Side-chain changes in a nanobody against an FeS cluster biogenesis protein

The starting design is a nanobody (VHH) that sits against the strands, an adjacent loop and a helix of an FeS cluster biogenesis domain-containing protein from Bacillaceae. All structures and binding effects here are computed, and only experiment could confirm them.

Target, possibly one domain of the full protein: MLSITDAAKTELQKRLNKSETKKFIRLQLRFSCWVKLKLTLDESIHPNDEEIIIDGLHFIIDKTQLHYFNNNQIDYVPDQTGFMEFVAEAV

Starting design: QVQLVESGGGMVQPGGSLRLSCAASGFEFSDYFMSWVRRAPGKGPEWVSVITATGEVTSYADSVEGRFTISRDNAKNTLYLQMNSLKPEDTALYYCARLTITVSGFRAYWGQGTQVTVSS

Predicted structure:
């Protein structure tokens, strides 16, 4: 089950409020030479997406990647240098 | 109580092989992506390999691709690194790492490491 913290919810709402067209939060893991969380705003749902609504926020995840977010919580926290970033933490 | 205990390091001649193991406890091993990281003398950490929680995707640094194989046994809570065709530049302290995936990359919890020395 996917969840979010209050810190992540607050930041995502701020980003959504700045956009007139983007209503969805796309979650994706990107595999290149390493794995990274890609969190972007999107205006549309694609045919292979699963939509998950948490606290009124509309997340979309490609169905082939849905299992990576099982039992995960999205948080918004400082890194070692103090810059804020989104993380996916297993719970 | 999270623990990662690496073993299997040692001294080996160039061209040799070693298999590293990492015993995990204190968390649900099968929920986490795992990685091997190495630290050569006088150098910063270098990411060697990563494996998804269920083992279906693996990835390697260019310097070890084709020579090293990461694997996991979720029933035994154990991560492995098979190292073949070892070179002197593979000499390093090798760490098992539990990953939290972030936008900028990752955060890691890691163990104490196991020393691998490749020399004539």
């Amino acid at each position: 089950m996917l969840s979010i913290t209050d810190a992540a919810k607050t930041e995502l709402q701020k980003r959504l409020n700045k956009s007139e067209t983007k209503k969805f939060i796309r979650l994706q893991l990107r595999f290149s030479c390493w794995v990274k969380l890609k969190l972007t705003l999107d205006e549309s749902i694609h045919p292979n997406d699963e939509e998950i609504i948490i606290d009124g926020l509309h997340f979309i995840i490609d169905k082939t990647q849905l299992h990576y977010f099982n039992n995960n919580q999205i948080d918004y926290v400082p890194d070692q240098t103090g810059f804020m970033e989104f993380v996916a933490e297993a719970v | 109580q999270v623990q990662l205990v690496e073993s299997g390091g040692g001294m080996v001649q160039p061209g040799g092989s070693l298999r590293l193991s990492c015993a995990a406890s204190g968390f649900e091993f099968s929920d986490y992506f795992m990685s091997w990281v190495r630290r050569a003398p006088g150098k910063g950490p270098e990411w060697v390999s990563v494996i998804t929680a269920t083992g279906e995707v693996t990835s390697y640094a260019d310097s070890v691709e084709g020579r090293f194989t990461i694997s996991r046994d979720n029933a035994k809570n154990t991560l492995y690194l098979q190292m073949n065709s070892l070179k002197p530049e593979d000499t390093a302290l090798y760490y098992c790492a539990r990953l939290t995936i972030t936008v900028s990359g990752f955060r890691a919890y890691w163990g104490q490491g196991t020393q691998v020395t490749v020399s004539s």

Numbering is sequential along each chain and follows no antibody scheme. The binder's CDR3 forms backbone-to-backbone hydrogen bonds with the target's strands: I101 with target A88, T102 with target L37, and V103 with target F86. In CDR1, F33 lies against target L29, F31, V35 and Y68. In CDR2, T52 and E56 reach the helix carrying target H67 and Y68, while binder W47, V50 and F106 gather around target W34.

1. Entry for T102V with V103L: relative to the running best, here the starting design, predicted binding deteriorates. Before the change, T102 hydrogen-bonds to target E85, and V103 rests against target L37 and F86. Valine lacks threonine's hydroxyl and leucine adds bulk, but the candidate has no reliable modelled pose, and neither mutation can be blamed alone.

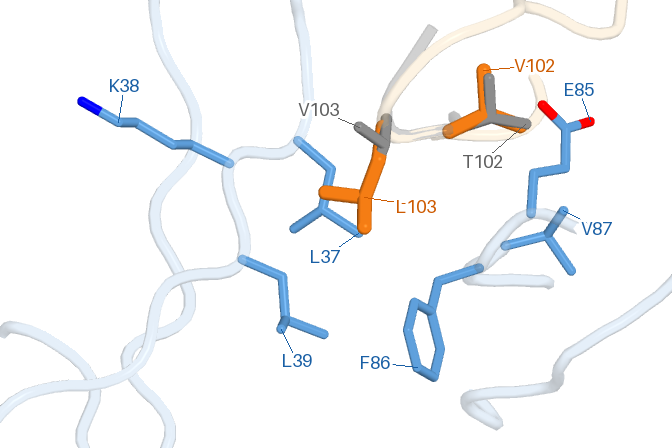
T102V and V103L, with old side chains in gray, new ones in orange, and target residues including L37, E85, F86 and V87 in blue. Each close-up shows one of several predicted models, with close polar atoms joined by dashes; the description keeps to bonds found in a majority of the models.

2. After E28T, the binder shows parity in predicted affinity with the running best. Neither side chain at this CDR1 position keeps a lasting contact with the target, which may explain the tolerance. Elsewhere, binder E56 loses its contacts with target Y68, at no evident cost. The mutation is not kept.

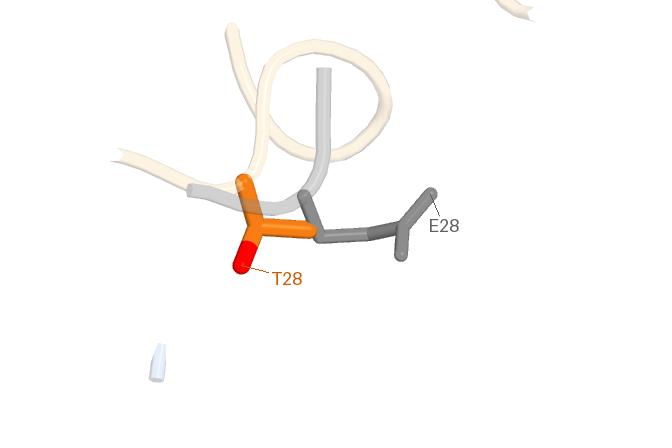
E28T, with no target residue near enough to be drawn.

3. If we introduce F33L, we see much looser predicted binding. The F33 ring sits among target L29, F31, V35 and Y68, a largely hydrophobic group, and with leucine the binder cannot be placed with confidence. Leucine is also hydrophobic, so the site probably calls for the size or flat face of the ring as well.

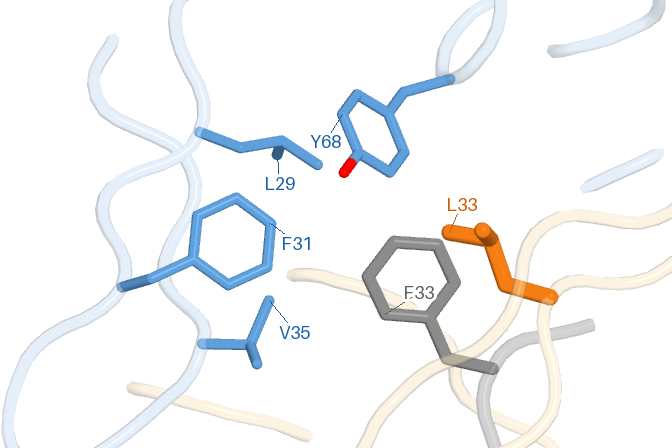
F33L among target L29, F31, V35 and Y68.

4. Entry for Y32L with S104T: relative to the running best, predicted binding deteriorates sharply. Originally, binder Y32 leans on target A90, and S104 hydrogen-bonds to target E85 through both backbone and side chain. The candidate yields no trustworthy pose. The lost ring, an extra methyl group beside target E85, or both could be responsible.

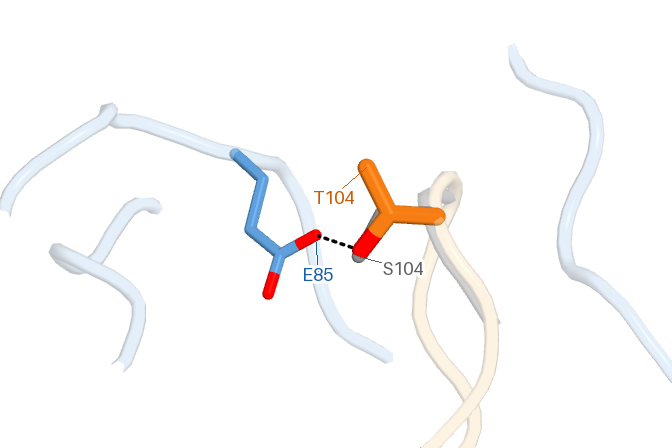
S104T beside target E85.

5. After E56D, the binder shows a gain in predicted affinity over the running best. Like glutamate, aspartate at this CDR2 position hydrogen-bonds to target H67 and Y68 and lies against Y68, so the contacts alone do not explain the gain. A side chain shorter by one methylene may give up less freedom on binding. E56D is carried forward.

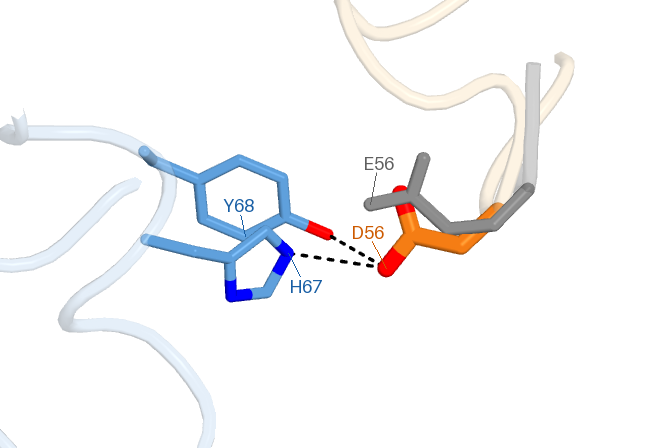
E56D beside target H67 and Y68.

6. If we introduce Y32L and D56S, we see far looser predicted binding. The pair removes the ring that meets target A90 and the carboxylate that bonds to target H67 and Y68, and no dependable pose remains. Both candidates containing Y32L fare badly, which casts suspicion on it without isolating its effect.

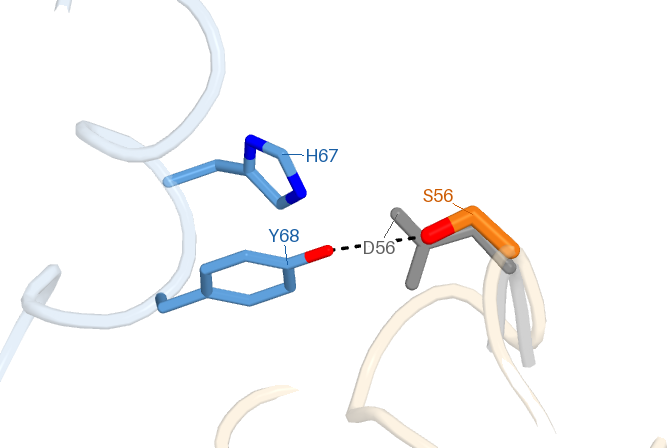
D56S beside target H67 and Y68.

7. Entry for I101Y: relative to the running best, predicted binding deteriorates. Isoleucine fits against target V35, K36 and L37. Tyrosine keeps the backbone bond to target A88, but instead touches target L29 and A88 and hydrogen-bonds to the backbone of target Y68. Binder D31 and L99 gain contacts, while V57 leaves target F31 and T102 loses its bond to target E85. The new contacts apparently do not repay those lost.

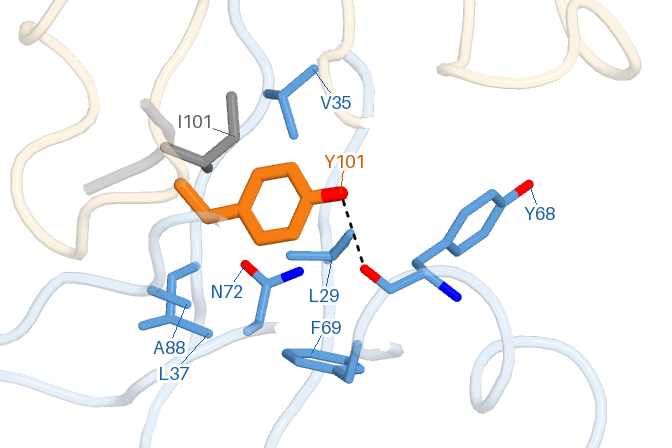
I101Y among target residues including L29, V35, L37, Y68 and A88.

8. After T52W, the binder shows a large loss in predicted affinity relative to the running best. The small CDR2 threonine is tucked against target F31 and Y68. With tryptophan there is no convincing pose, plausibly because the indole is too large for that space.

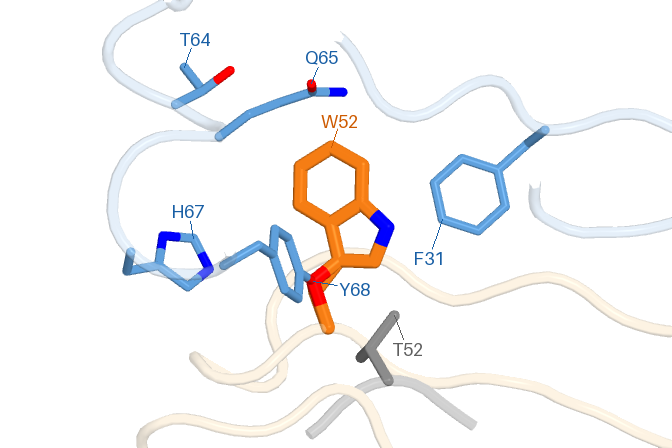
T52W with target F31, T64, Q65, H67 and Y68.

9. If we introduce V103M, we see steady predicted binding. Methionine keeps valine's contacts with target L37 and F86 and also reaches target L39. Binder S59 gains a hydrogen bond to the backbone of target S32, while T102 loses its bond to target E85. These changes may offset one another, and valine stays.

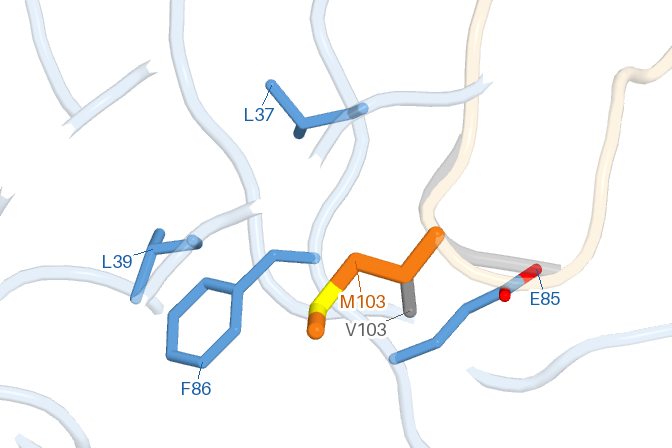
V103M with target L37, L39, E85 and F86.

10. Entry for T100V: relative to the running best, predicted binding is essentially unchanged. Valine gives up threonine's hydrogen bond to target E89, but still touches that residue and adds target V87; binder D31 also meets target A90. The hydrogen bond seems replaceable by packing, and the mutation is not kept.

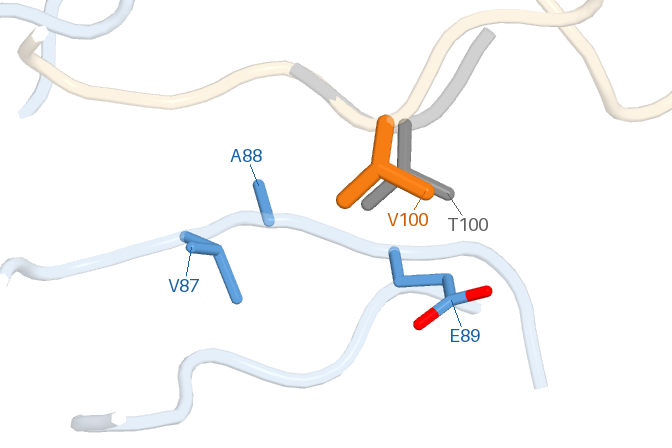
T100V with target V87, A88 and E89.

11. After D31N and V103E, the binder shows a gain in predicted affinity over the running best. Binder D31 only grazes target N71, A90 and V91, whereas N31 hydrogen-bonds to the backbone of V91. A neutral amide may suit this end of the target chain better than a carboxylate. Binder E103 keeps the backbone pairing and packing with target F86 and adds a hydrogen bond to its backbone, but loses contact with target L37. Neither mutation can take sole credit, and both are carried forward.

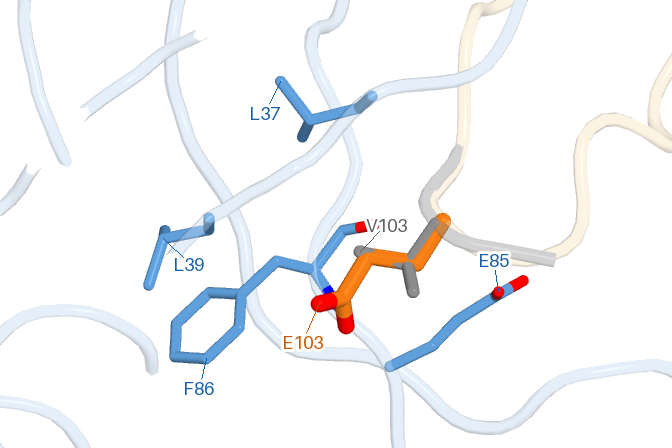
V103E with target L37, L39, E85 and F86.

12. If we introduce G105I, we see looser predicted binding. This CDR3 glycine just brushes target W34, V35 and K36, and isoleucine makes no stable contact despite its size. The contacts explain little; the loop may need glycine's compactness or backbone freedom.

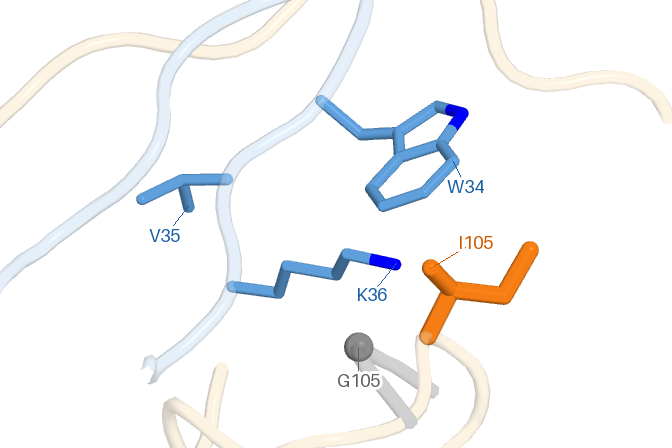
G105I near target W34, V35 and K36.

13. Entry for S35I: relative to the running best, predicted binding deteriorates. In the running best, binder S35 touches target W34. Isoleucine loses that contact, as does binder V50, although I101 gains packing with target L29 and R107 a salt bridge with target E85. The larger side chain probably disturbs the surface that receives the tryptophan.

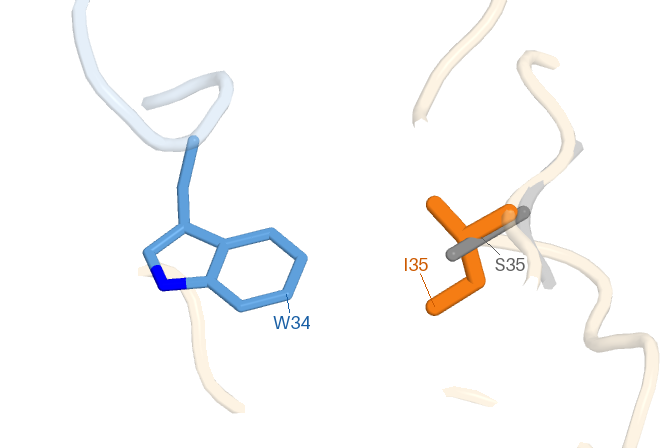
S35I near target W34.

14. After N31F and E103L, the binder shows a large loss in predicted affinity relative to the running best. Binder F31 lies against target N71 and V91 but lacks asparagine's bond to the V91 backbone. Binder L103 touches target L37 and F86, yet the hydrogen bonds to F86, including the backbone pairing, disappear. Trading these bonds for hydrophobic contact appears costly, though each mutation's share is unknown.

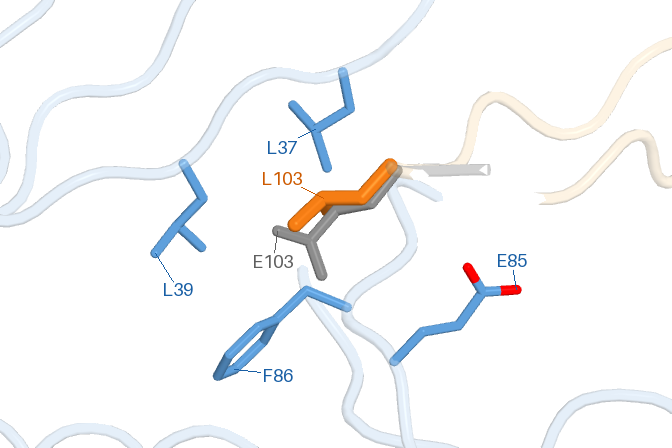
E103L with target L37, L39, E85 and F86.

15. If we introduce F33D and S104P, we see much looser predicted binding. No reliable pose emerges. Aspartate would put a charge where the ring meets target L29, F31, V35 and Y68, and proline has neither the hydroxyl nor the backbone NH that serine can offer target E85. Either change could account for the loss.

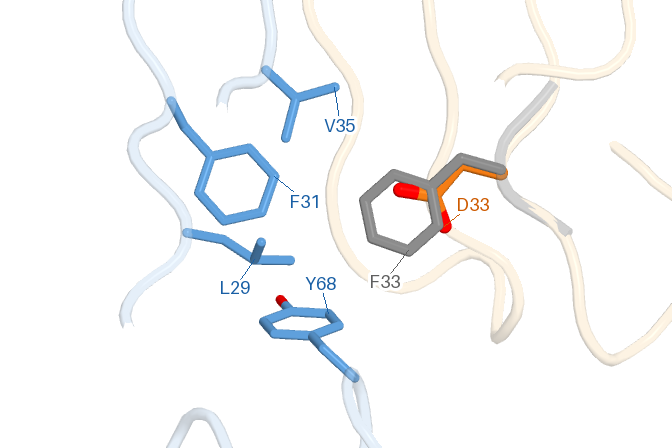
F33D, with the variant laid onto the earlier design's pose, among target L29, F31, V35 and Y68.

16. Entry for F106G: relative to the running best, predicted binding stays about level. At this stage binder F106 only skims target W34, and glycine has no lasting contact, so the ring may contribute little. However, the modelled pose changes, which makes that reading uncertain. F106 is retained.

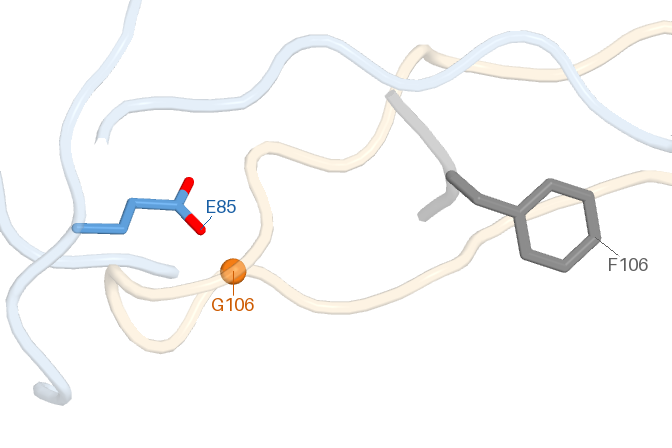
F106G, with the old binder laid onto the new pose and target E85 drawn.

17. After F33R, the binder shows a large loss in predicted affinity relative to the running best. A flexible, charged side chain replaces the ring among target L29, F31, V35 and Y68, and the binder finds no well-defined placement. Together with F33L, this suggests that the site needs both hydrophobicity and the shape of phenylalanine.

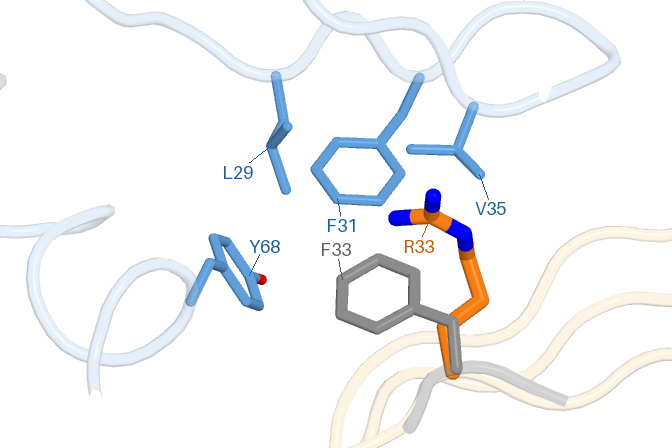
F33R, with the variant laid onto the earlier design's pose, among target L29, F31, V35 and Y68.

18. If we introduce S35D, we see looser predicted binding. As with isoleucine, both this position and binder V50 lose contact with target W34. V50 now meets target V35, and binder W47 gains target C33. Since hydrophobic and charged replacements both do worse, serine's small size is probably what matters.

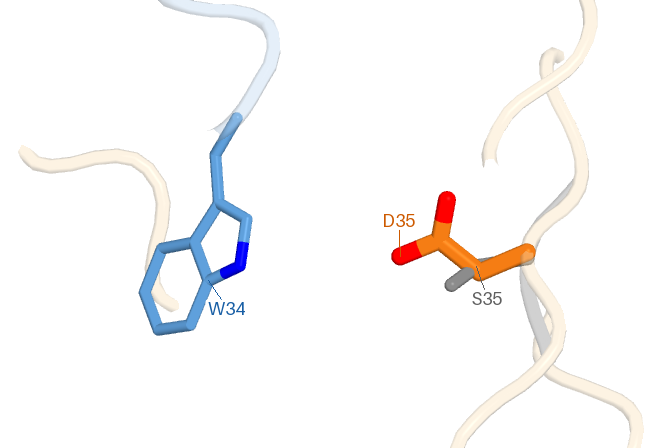
S35D near target W34.

19. Entry for A53N: relative to the running best, predicted binding improves. Alanine has no consistent target contact, whereas asparagine hydrogen-bonds to the backbone of target H67 and rests against target Y68. Binder T54 also gains contact with target H67, and S59 and A61 with target W34. The longer, polar side chain seems to seat CDR2 more fully against the helix. A53N is kept.

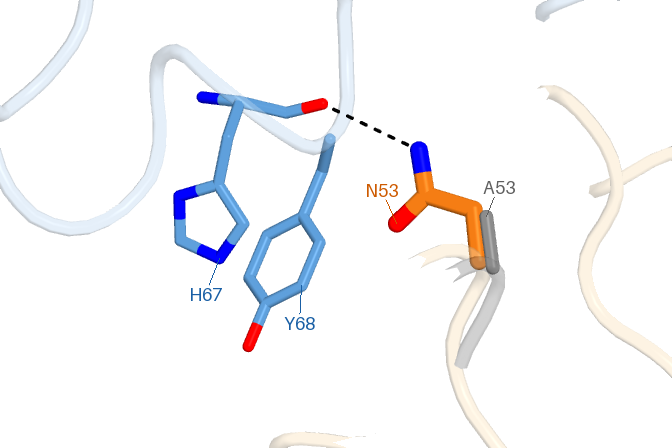
A53N beside target H67 and Y68.

The best design overall carries D31N, A53N, E56D and V103E. Its interface is modelled with confidence, and its predicted binding is far better than that of the start.

Best design: QVQLVESGGGMVQPGGSLRLSCAASGFEFSNYFMSWVRRAPGKGPEWVSVITNTGDVTSYADSVEGRFTISRDNAKNTLYLQMNSLKPEDTALYYCARLTITESGFRAYWGQGTQVTVSS

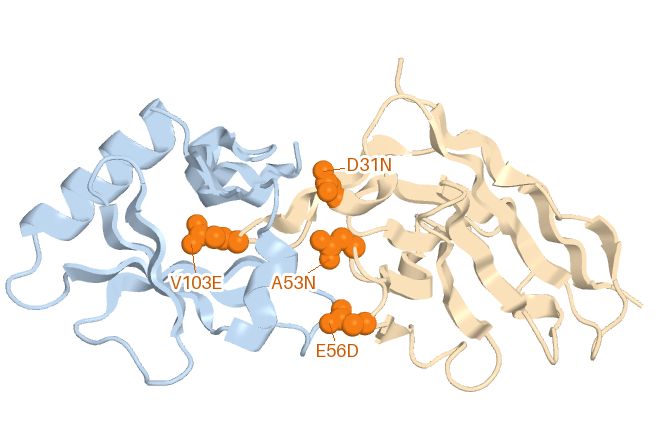
The whole final complex, with the target in pale blue, the binder in pale orange, and side chains that differ from the start as orange spheres.

Against this target, the predictions favor phenylalanine at binder position 33, facing target L29, F31, V35 and Y68. Beside the helix at target H67 and Y68, they favor a compact threonine at 52 and short hydrogen-bonding side chains, asparagine at 53 and aspartate at 56. Around target W34, they favor a small serine at binder position 35, alongside the hydrophobic W47 and V50.

Along the target's strands, the predictions favor a CDR3 that keeps its backbone pairing at 101 to 103, with isoleucine at 101 and glycine at 105. Binder N31 and E103 are supported as a pair. The case for keeping Y32 against target A90, and the hydroxyls of T102 and S104 toward target E85, likewise rests on combined mutations. Binder positions 28, 100 and, less certainly, 106 tolerate the replacements tried, as 103 does methionine. The predictions argue against leucine or a charge at 33, bulky replacements at 35, 52, 101 or 105, aspartate at 35, and hydrophobic swaps that sacrifice hydrogen bonds to the target's backbone.